# Mutations in a nanobody modelled against an SCP2 sterol-binding domain

The starting design was a 121-residue nanobody (VHH) placed against a largely helical patch on an SCP2 sterol-binding domain-containing protein from an Actinomycetota bacterium. All structures and binding effects described here were computed, not measured.

Target sequence: MADEVLFGTLDWLDMFVKLYNERPELQEALKDLDAKVGYEFTDRPDLVPKFVHMKEGVAVEHGEFSDPATMDYVIKANYETWKLMTMGELDPMNALMAGKVKVQGNMAALLKHADGFKQTFDVVSAIPTAFD

Starting nanobody: QVQLVESGGGLVQAGGSLRLSCAASGFTGDPIILRWYRQAPGKEREWVAAIIPIVDLQYYADSVKGRFTISRDNAKNTVYLQMNSLKPEDTAVYYCNVVASDESGQSIDYWGQGTQVTVSA

Folding the sequences together gives this model.
Amino acid sequence: MADEVLFGTLDWLDMFVKLYNERPELQEALKDLDAKVGYEFTDRPDLVPKFVHMKEGVAVEHGEFSDPATMDYVIKANYETWKLMTMGELDPMNALMAGKVKVQGNMAALLKHADGFKQTFDVVSAIPTAFD
Amino acid sequence: QVQLVESGGGLVQAGGSLRLSCAASGFTGDPIILRWYRQAPGKEREWVAAIIPIVDLQYYADSVKGRFTISRDNAKNTVYLQMNSLKPEDTAVYYCNVVASDESGQSIDYWGQGTQVTVSA
């Protein structure tokens, strides 16, 4: 439909960041995360990895990256796993436990923010998303 | 060198119980995620249960929820899987898995050798 945004694109990430930054309660939930967080599709080389730079609960920068060494974390999964999590059909923590999601970086530090990341799904669910 | 040694497997009748143990040693840092997997003959390995020590939260696959309990003993660096109400479809080799940081700070999976669990009808 003409109103939907294709998942995995910069347009999708633009909308996520806009909606996230409009939510003070989510910013409070992630106020202690100061990091560049990368998101990668392991089976879709046509989808360039995306990142969000979080500082004091605000998404202060977002875009694409090529060198994972520039990120504090890279969260990796195949497209179907990302799609199911985005649709609310797969719990992200169960996906991580089952090995469908991998994390590059200090996983122990990232997991302290798991509750805050879970709350961002209110934003994810508000995006009219198309999948291919 | 990291070592994971599973024990406690065996033959049990349906409806019975077993307790698996995984003794972990040789880690340079604290374990991040402690898990059990299983692999039945002719099937892909599947995740069973996990515990995240730093937040003390447990997660279970739907097929075992309510019947299996994962736990750990911090002092002994040991992970347990209590398996109750066992069914023939629980028959598998059970593997201990630990996610921990290597020297570069990257998360790595470590695996044990497995212990056989056989549930007779």

Residues are numbered sequentially along each chain, not by an antibody scheme, and belong to the nanobody unless marked as the target's.

The interface was mostly hydrophobic. I33 of CDR1, framework W47, and A50, I52 and Y59 of CDR2 surrounded target M97, while I32, I33 and V99 lay against target M107. R35 and Y37 hydrogen-bonded to the target backbone across L96 to A98, and D109 formed a salt bridge with target K102. This design served as the first lead.

## Y59->W and D109->L

Computed binding went down sharply with Y59->W in CDR2 and D109->L in CDR3. Y59 had rested against target M93 and M97, and leucine could not replace the D109 salt bridge. Added bulk or lost charge may have been responsible, but the complex could not be modelled reliably. Neither mutation was kept.

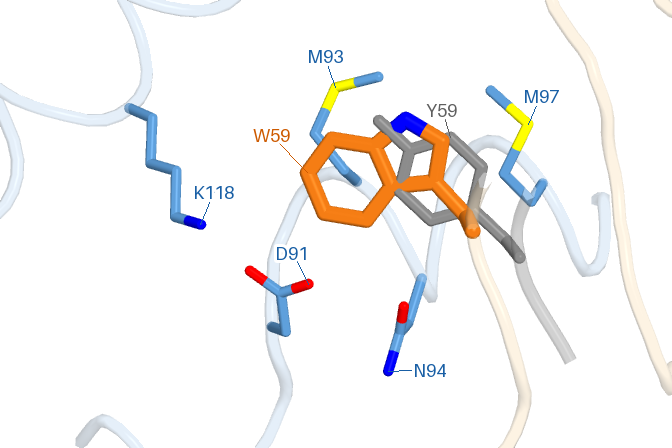
Y59->W near target M93, N94 and M97, with the old side chain in gray, the new one in orange and target residues in blue. The close-ups each come from a single predicted structure, whose polar contacts are dashed; the text follows the consensus of the predictions, so the two can differ.

## I33->V and I52->V

Shortening two isoleucines through I33->V and I52->V left computed binding about level. Both valines still met target M97, but neither reached target L111, and position 33 also lost target M107. Those outer contacts appeared dispensable here. The lead was unchanged.

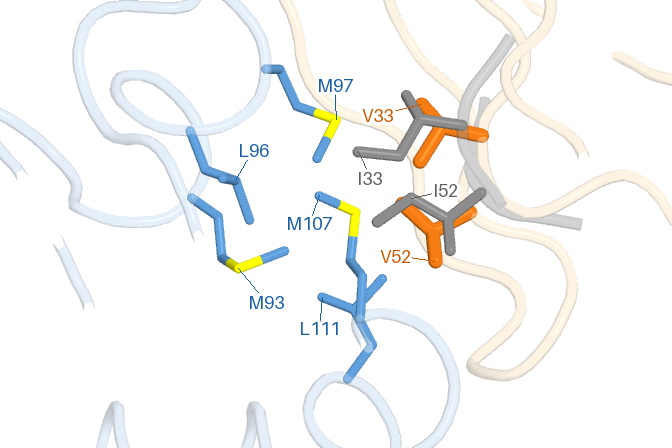
I33->V and I52->V with target M97, M107 and L111.

## V99->A and S107->F

The CDR3 mutations V99->A and S107->F were expected to reduce affinity. Alanine lost valine's contact with target M107, while phenylalanine settled against that methionine, which serine had only grazed. I32 also lost target A108. The new ring apparently did not compensate, and the pair was dropped.

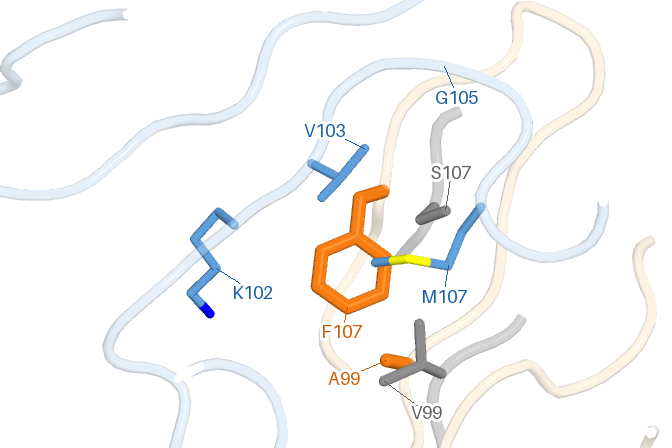
V99->A and S107->F around target K102, V103, G105 and M107.

## I32->L and V99->L

With I32->L and V99->L, computed binding hardly moved. L32 covered target M107 and A108 as isoleucine had, consistent with their similar size and chemistry. L99 only brushed target M107, and I33 and R35 lost some contacts without an evident net cost. The lead stayed in place.

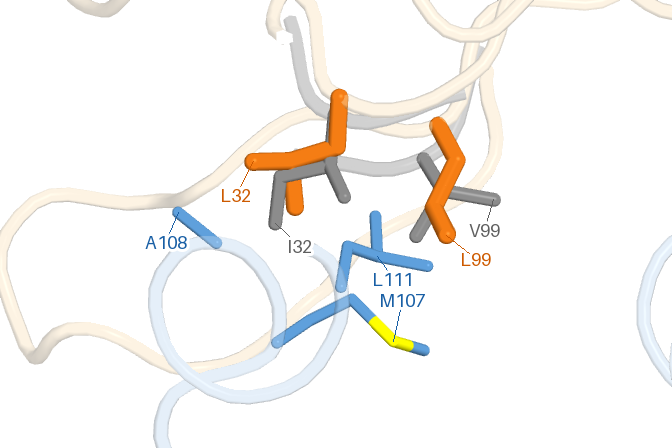
I32->L and V99->L beside target M107, A108 and L111.

## I32->Y and Y59->F

Computed binding went down when I32->Y was combined with Y59->F. Y32 still met target M107 and A108, and F59 still met target M93 and M97. Y37 lost its hydrogen bond to the target M97 backbone, but the contacts otherwise explained little. Both mutations were discarded.

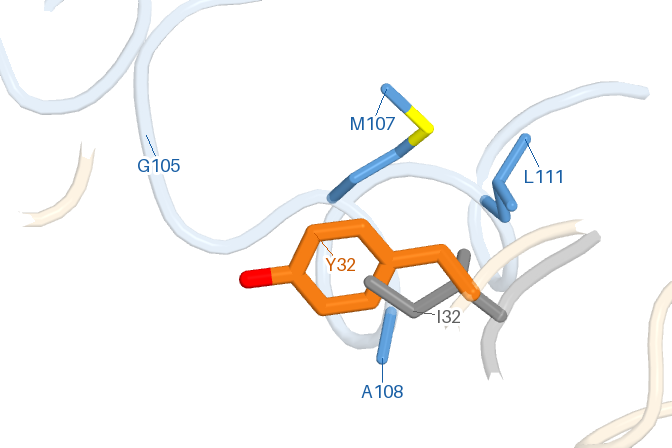
I32->Y with target G105, M107, A108 and L111.

## A50->L and G105->R

A50->L in CDR2 and G105->R in CDR3 were expected to reduce affinity greatly. A50 had sat against target M97, and the nanobody's G105 had skimmed the target loop at G105 and N106. No dependable pose emerged, so crowding by either larger side chain remained conjecture. The pair was not retained.

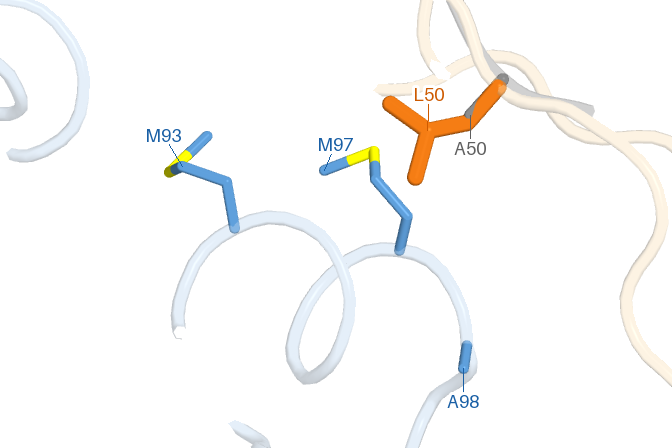
A50->L laid onto the earlier design's pose, near target M93, M97 and A98.

## S101->Q and G105->Y

Computed binding went up substantially with S101->Q and G105->Y, both in CDR3. Where serine had made no lasting contact, Q101 lay against target M107 and hydrogen-bonded to the backbone of target G105 and M107. Y105 covered target G105 and N106 and hydrogen-bonded to the latter. Glycine leaves a loop's backbone accessible, which plausibly suited a long polar side chain and a flat ring.

Elsewhere, V55 reached target K112 and the Y60 backbone bonded to target N94, while R35 lost its bond to target L96. This design became the current lead, though the two mutations' contributions could not be separated.

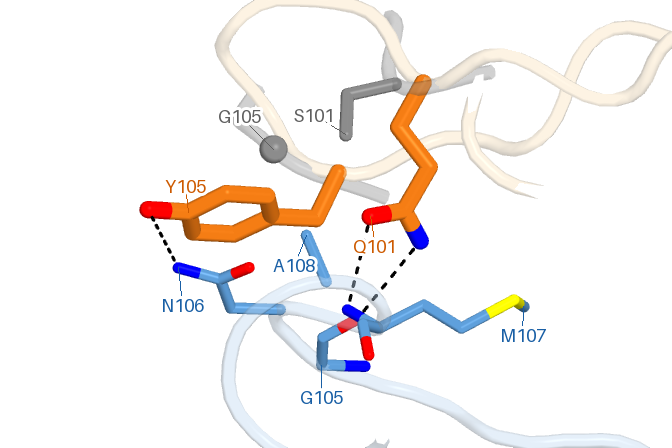
S101->Q and G105->Y at target G105, N106, M107 and A108.

## I54->F and Y105->F

No appreciable change in affinity was expected from I54->F and Y105->F. In CDR2, F54 extended isoleucine's contact with target K112 to A108 and L111, although V55 lost target K112. F105 still covered the target loop without bonding to N106, suggesting that the ring mattered more than the hydroxyl. The current lead stood.

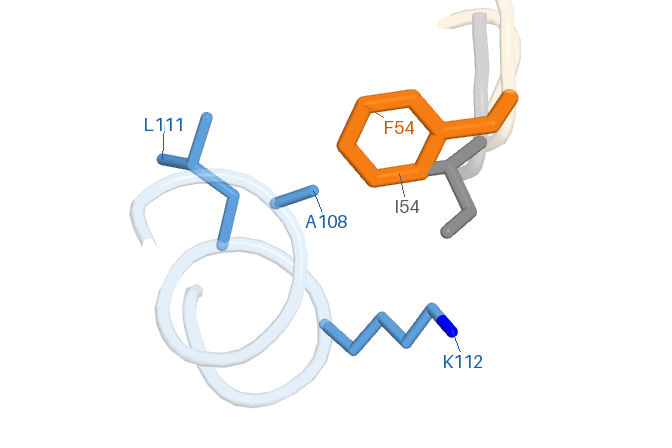
I54->F against target A108, L111 and K112.

## A50->I and Y59->R

Pairing A50->I with Y59->R in CDR2 brought computed binding down. Both positions still touched target M97, and R59 exchanged tyrosine's contact with target M93 for a hydrogen bond to target N94. Despite new contacts nearby, I33 lost target M97 and M107, perhaps because the interface shifted around the bulkier I50. Neither mutation was carried forward.

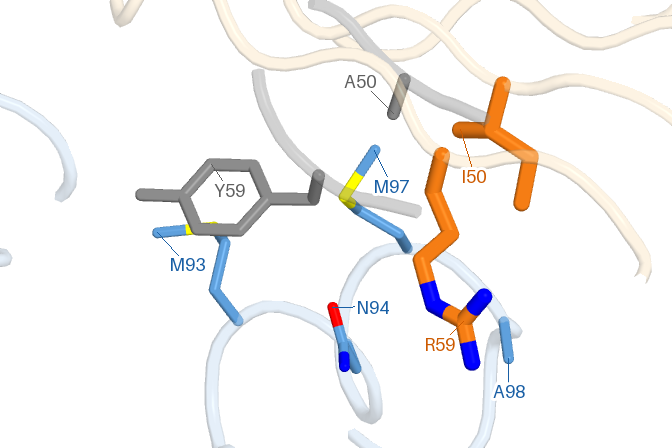
A50->I and Y59->R around target M93, N94, M97 and A98.

## Q101->Y and S107->P

Computed binding held steady after Q101->Y and S107->P. Y101 preserved glutamine's bonds to the backbone of target G105 and M107, and P107 gained target V103 and Q104. R35 and Y37 added backbone hydrogen bonds, while I32 and I33 lost hydrophobic contacts. These changes may have cancelled, and the current lead remained.

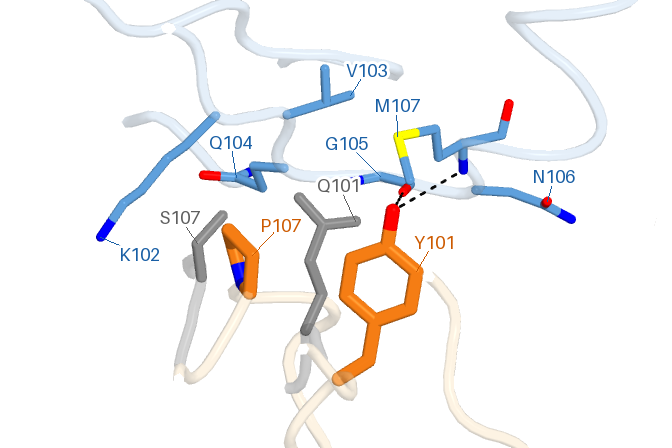
Q101->Y and S107->P along target K102 to M107, with the old binder laid onto the new pose.

## Y59->W and Q101->Y

Together, Y59->W and Q101->Y were expected to reduce affinity. W59 added target N94 to its contacts with target M93 and M97. Y101 bonded to the backbone of target V103 and G105, rather than G105 and M107, and I33 lost target M97 and L111. Since Y101 had been tolerated alongside P107, tryptophan was the likelier liability, though this was not isolated. The design was set aside.

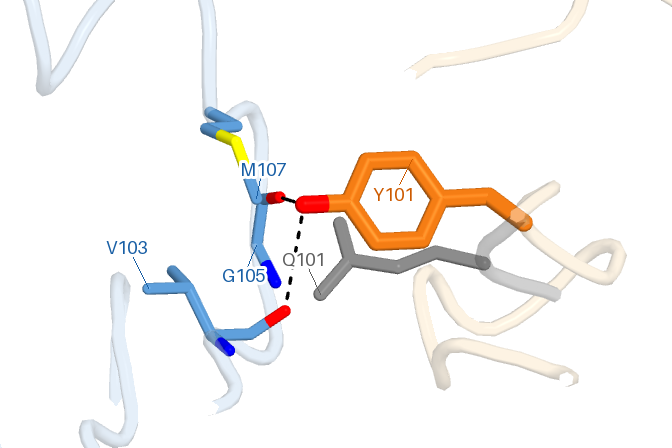
Q101->Y near target V103, G105 and M107, with the old binder laid onto the new pose.

## G29->Y and L57->A

G29->Y in CDR1 and L57->A in CDR2 were expected to enhance affinity. Neither position contacted the target consistently before or after, so the contacts offered no explanation. An indirect effect on loop shape was possible. Both mutations entered the current lead.

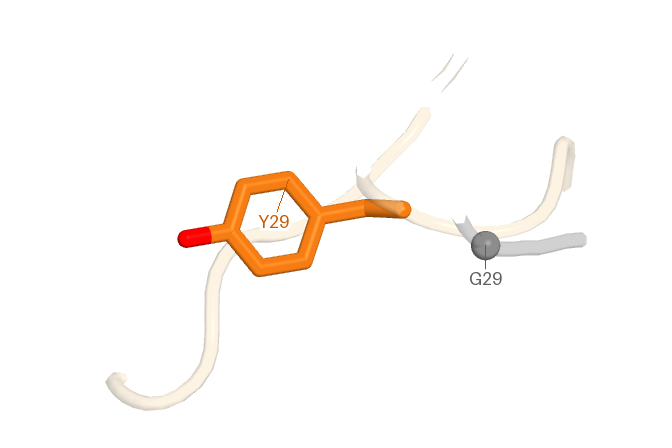
G29->Y with the old binder laid onto the new pose and no target residue close enough to be drawn.

## I52->M and Y105->S

On introducing I52->M and Y105->S, computed binding went down. M52 kept target M97 and L111 and added target M93, while I33 lost target M107. S105 touched target G105 but no longer reached N106. Losing the ring was a plausible cause, given that phenylalanine had been tolerated, although M52 may have contributed. The current lead was kept.

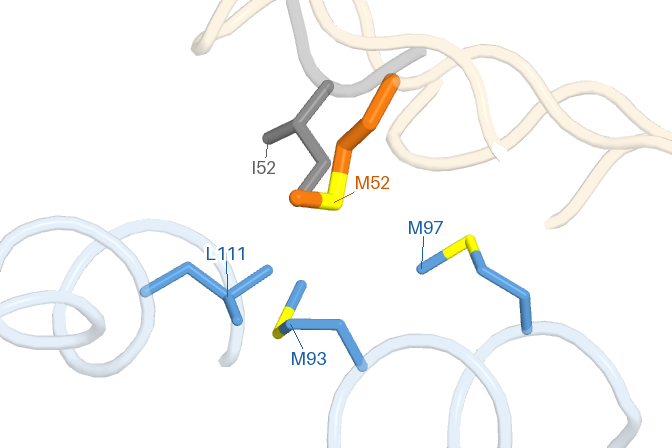
I52->M among target M93, M97 and L111.

## Y59->G and V99->I

The design carrying Y59->G and V99->I saw computed binding go up. G59 gave up tyrosine's contact with target M93 and only grazed target N94 and M97. I99 lightly touched target M107, which valine no longer contacted consistently. R35 regained its bond to the target L96 backbone, W47 bonded to that of target M97, and I33 exchanged target M97 for L96. Removing the ring may have let the surfaces settle differently, though neither mutation was tested alone. This became the current lead.

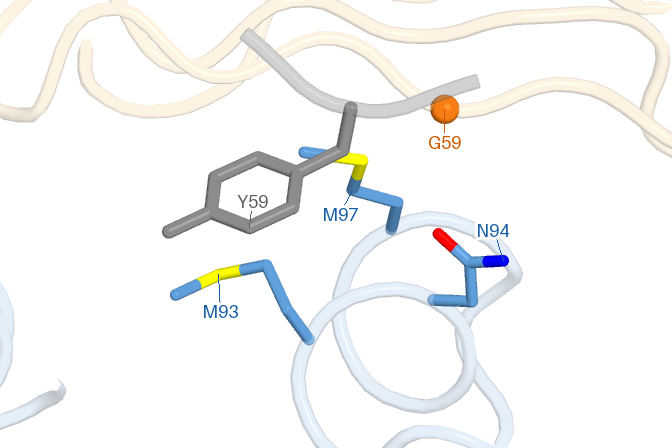
Y59->G beside target M93, N94 and M97.

## A50->G and A57->L

A50->G and A57->L left computed binding essentially unchanged. G50 had only marginal contact with target M97, while the restored L57 reached target M93. I33 regained target M97, but R35 lost its bond to target L96 and V55 lost target L111. With gains apparently offsetting losses, neither mutation was adopted.

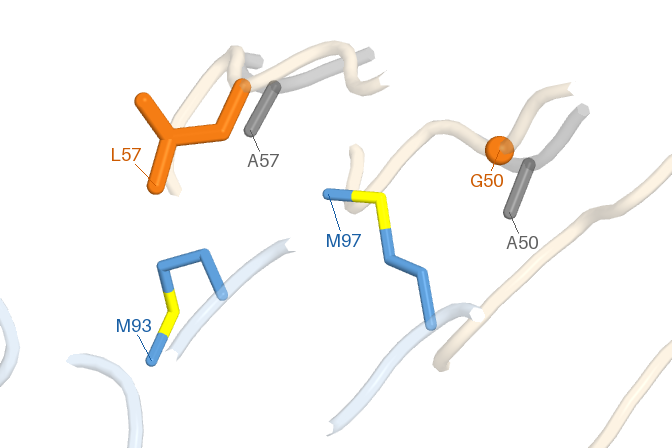
A50->G and A57->L near target M93 and M97.

## The final design

The best design overall carried G29->Y, L57->A, Y59->G, V99->I, S101->Q and G105->Y. Its interface was modelled confidently, and its computed binding was far above that of the starting design.

Final nanobody: QVQLVESGGGLVQAGGSLRLSCAASGFTYDPIILRWYRQAPGKEREWVAAIIPIVDAQGYADSVKGRFTISRDNAKNTVYLQMNSLKPEDTAVYYCNVIAQDESYQSIDYWGQGTQVTVSA

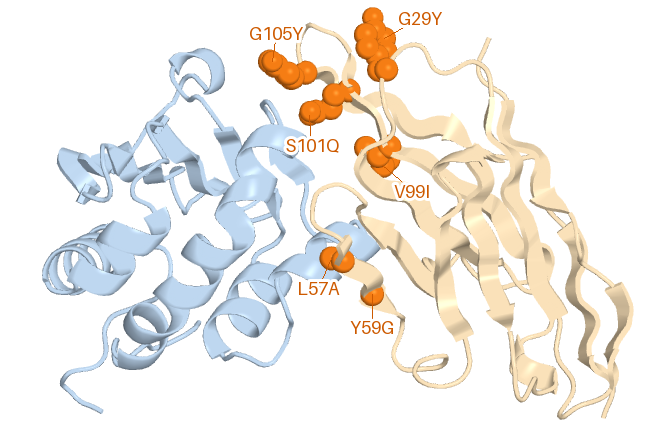
The whole final complex, with the target in pale blue, the binder in pale orange and side chains differing from the start as orange spheres.

## What the predictions favor

The predictions favored a hydrophobic surface with well-placed hydrogen bonds to the target backbone. W47, A50 and I52 enclosed target M97, and R35 bonded to the backbone of target L96 and M97. Aliphatic I32 and I33 covered target M107, while I54 and V55 met the helix bearing target L111. At the target's G105 and N106 loop, the preferred combination was a long hydrogen-bonding side chain at 101 and an aromatic ring at 105.

Small residues suited positions 50 and 59. Leucine or isoleucine at 50, tryptophan, phenylalanine or arginine at 59, and serine or arginine at 105 appeared only in designs with lower computed binding, as did Y32, M52, A99, F107 and L109. Because every mutation came in a pair, these are tentative choices to avoid rather than individually established liabilities.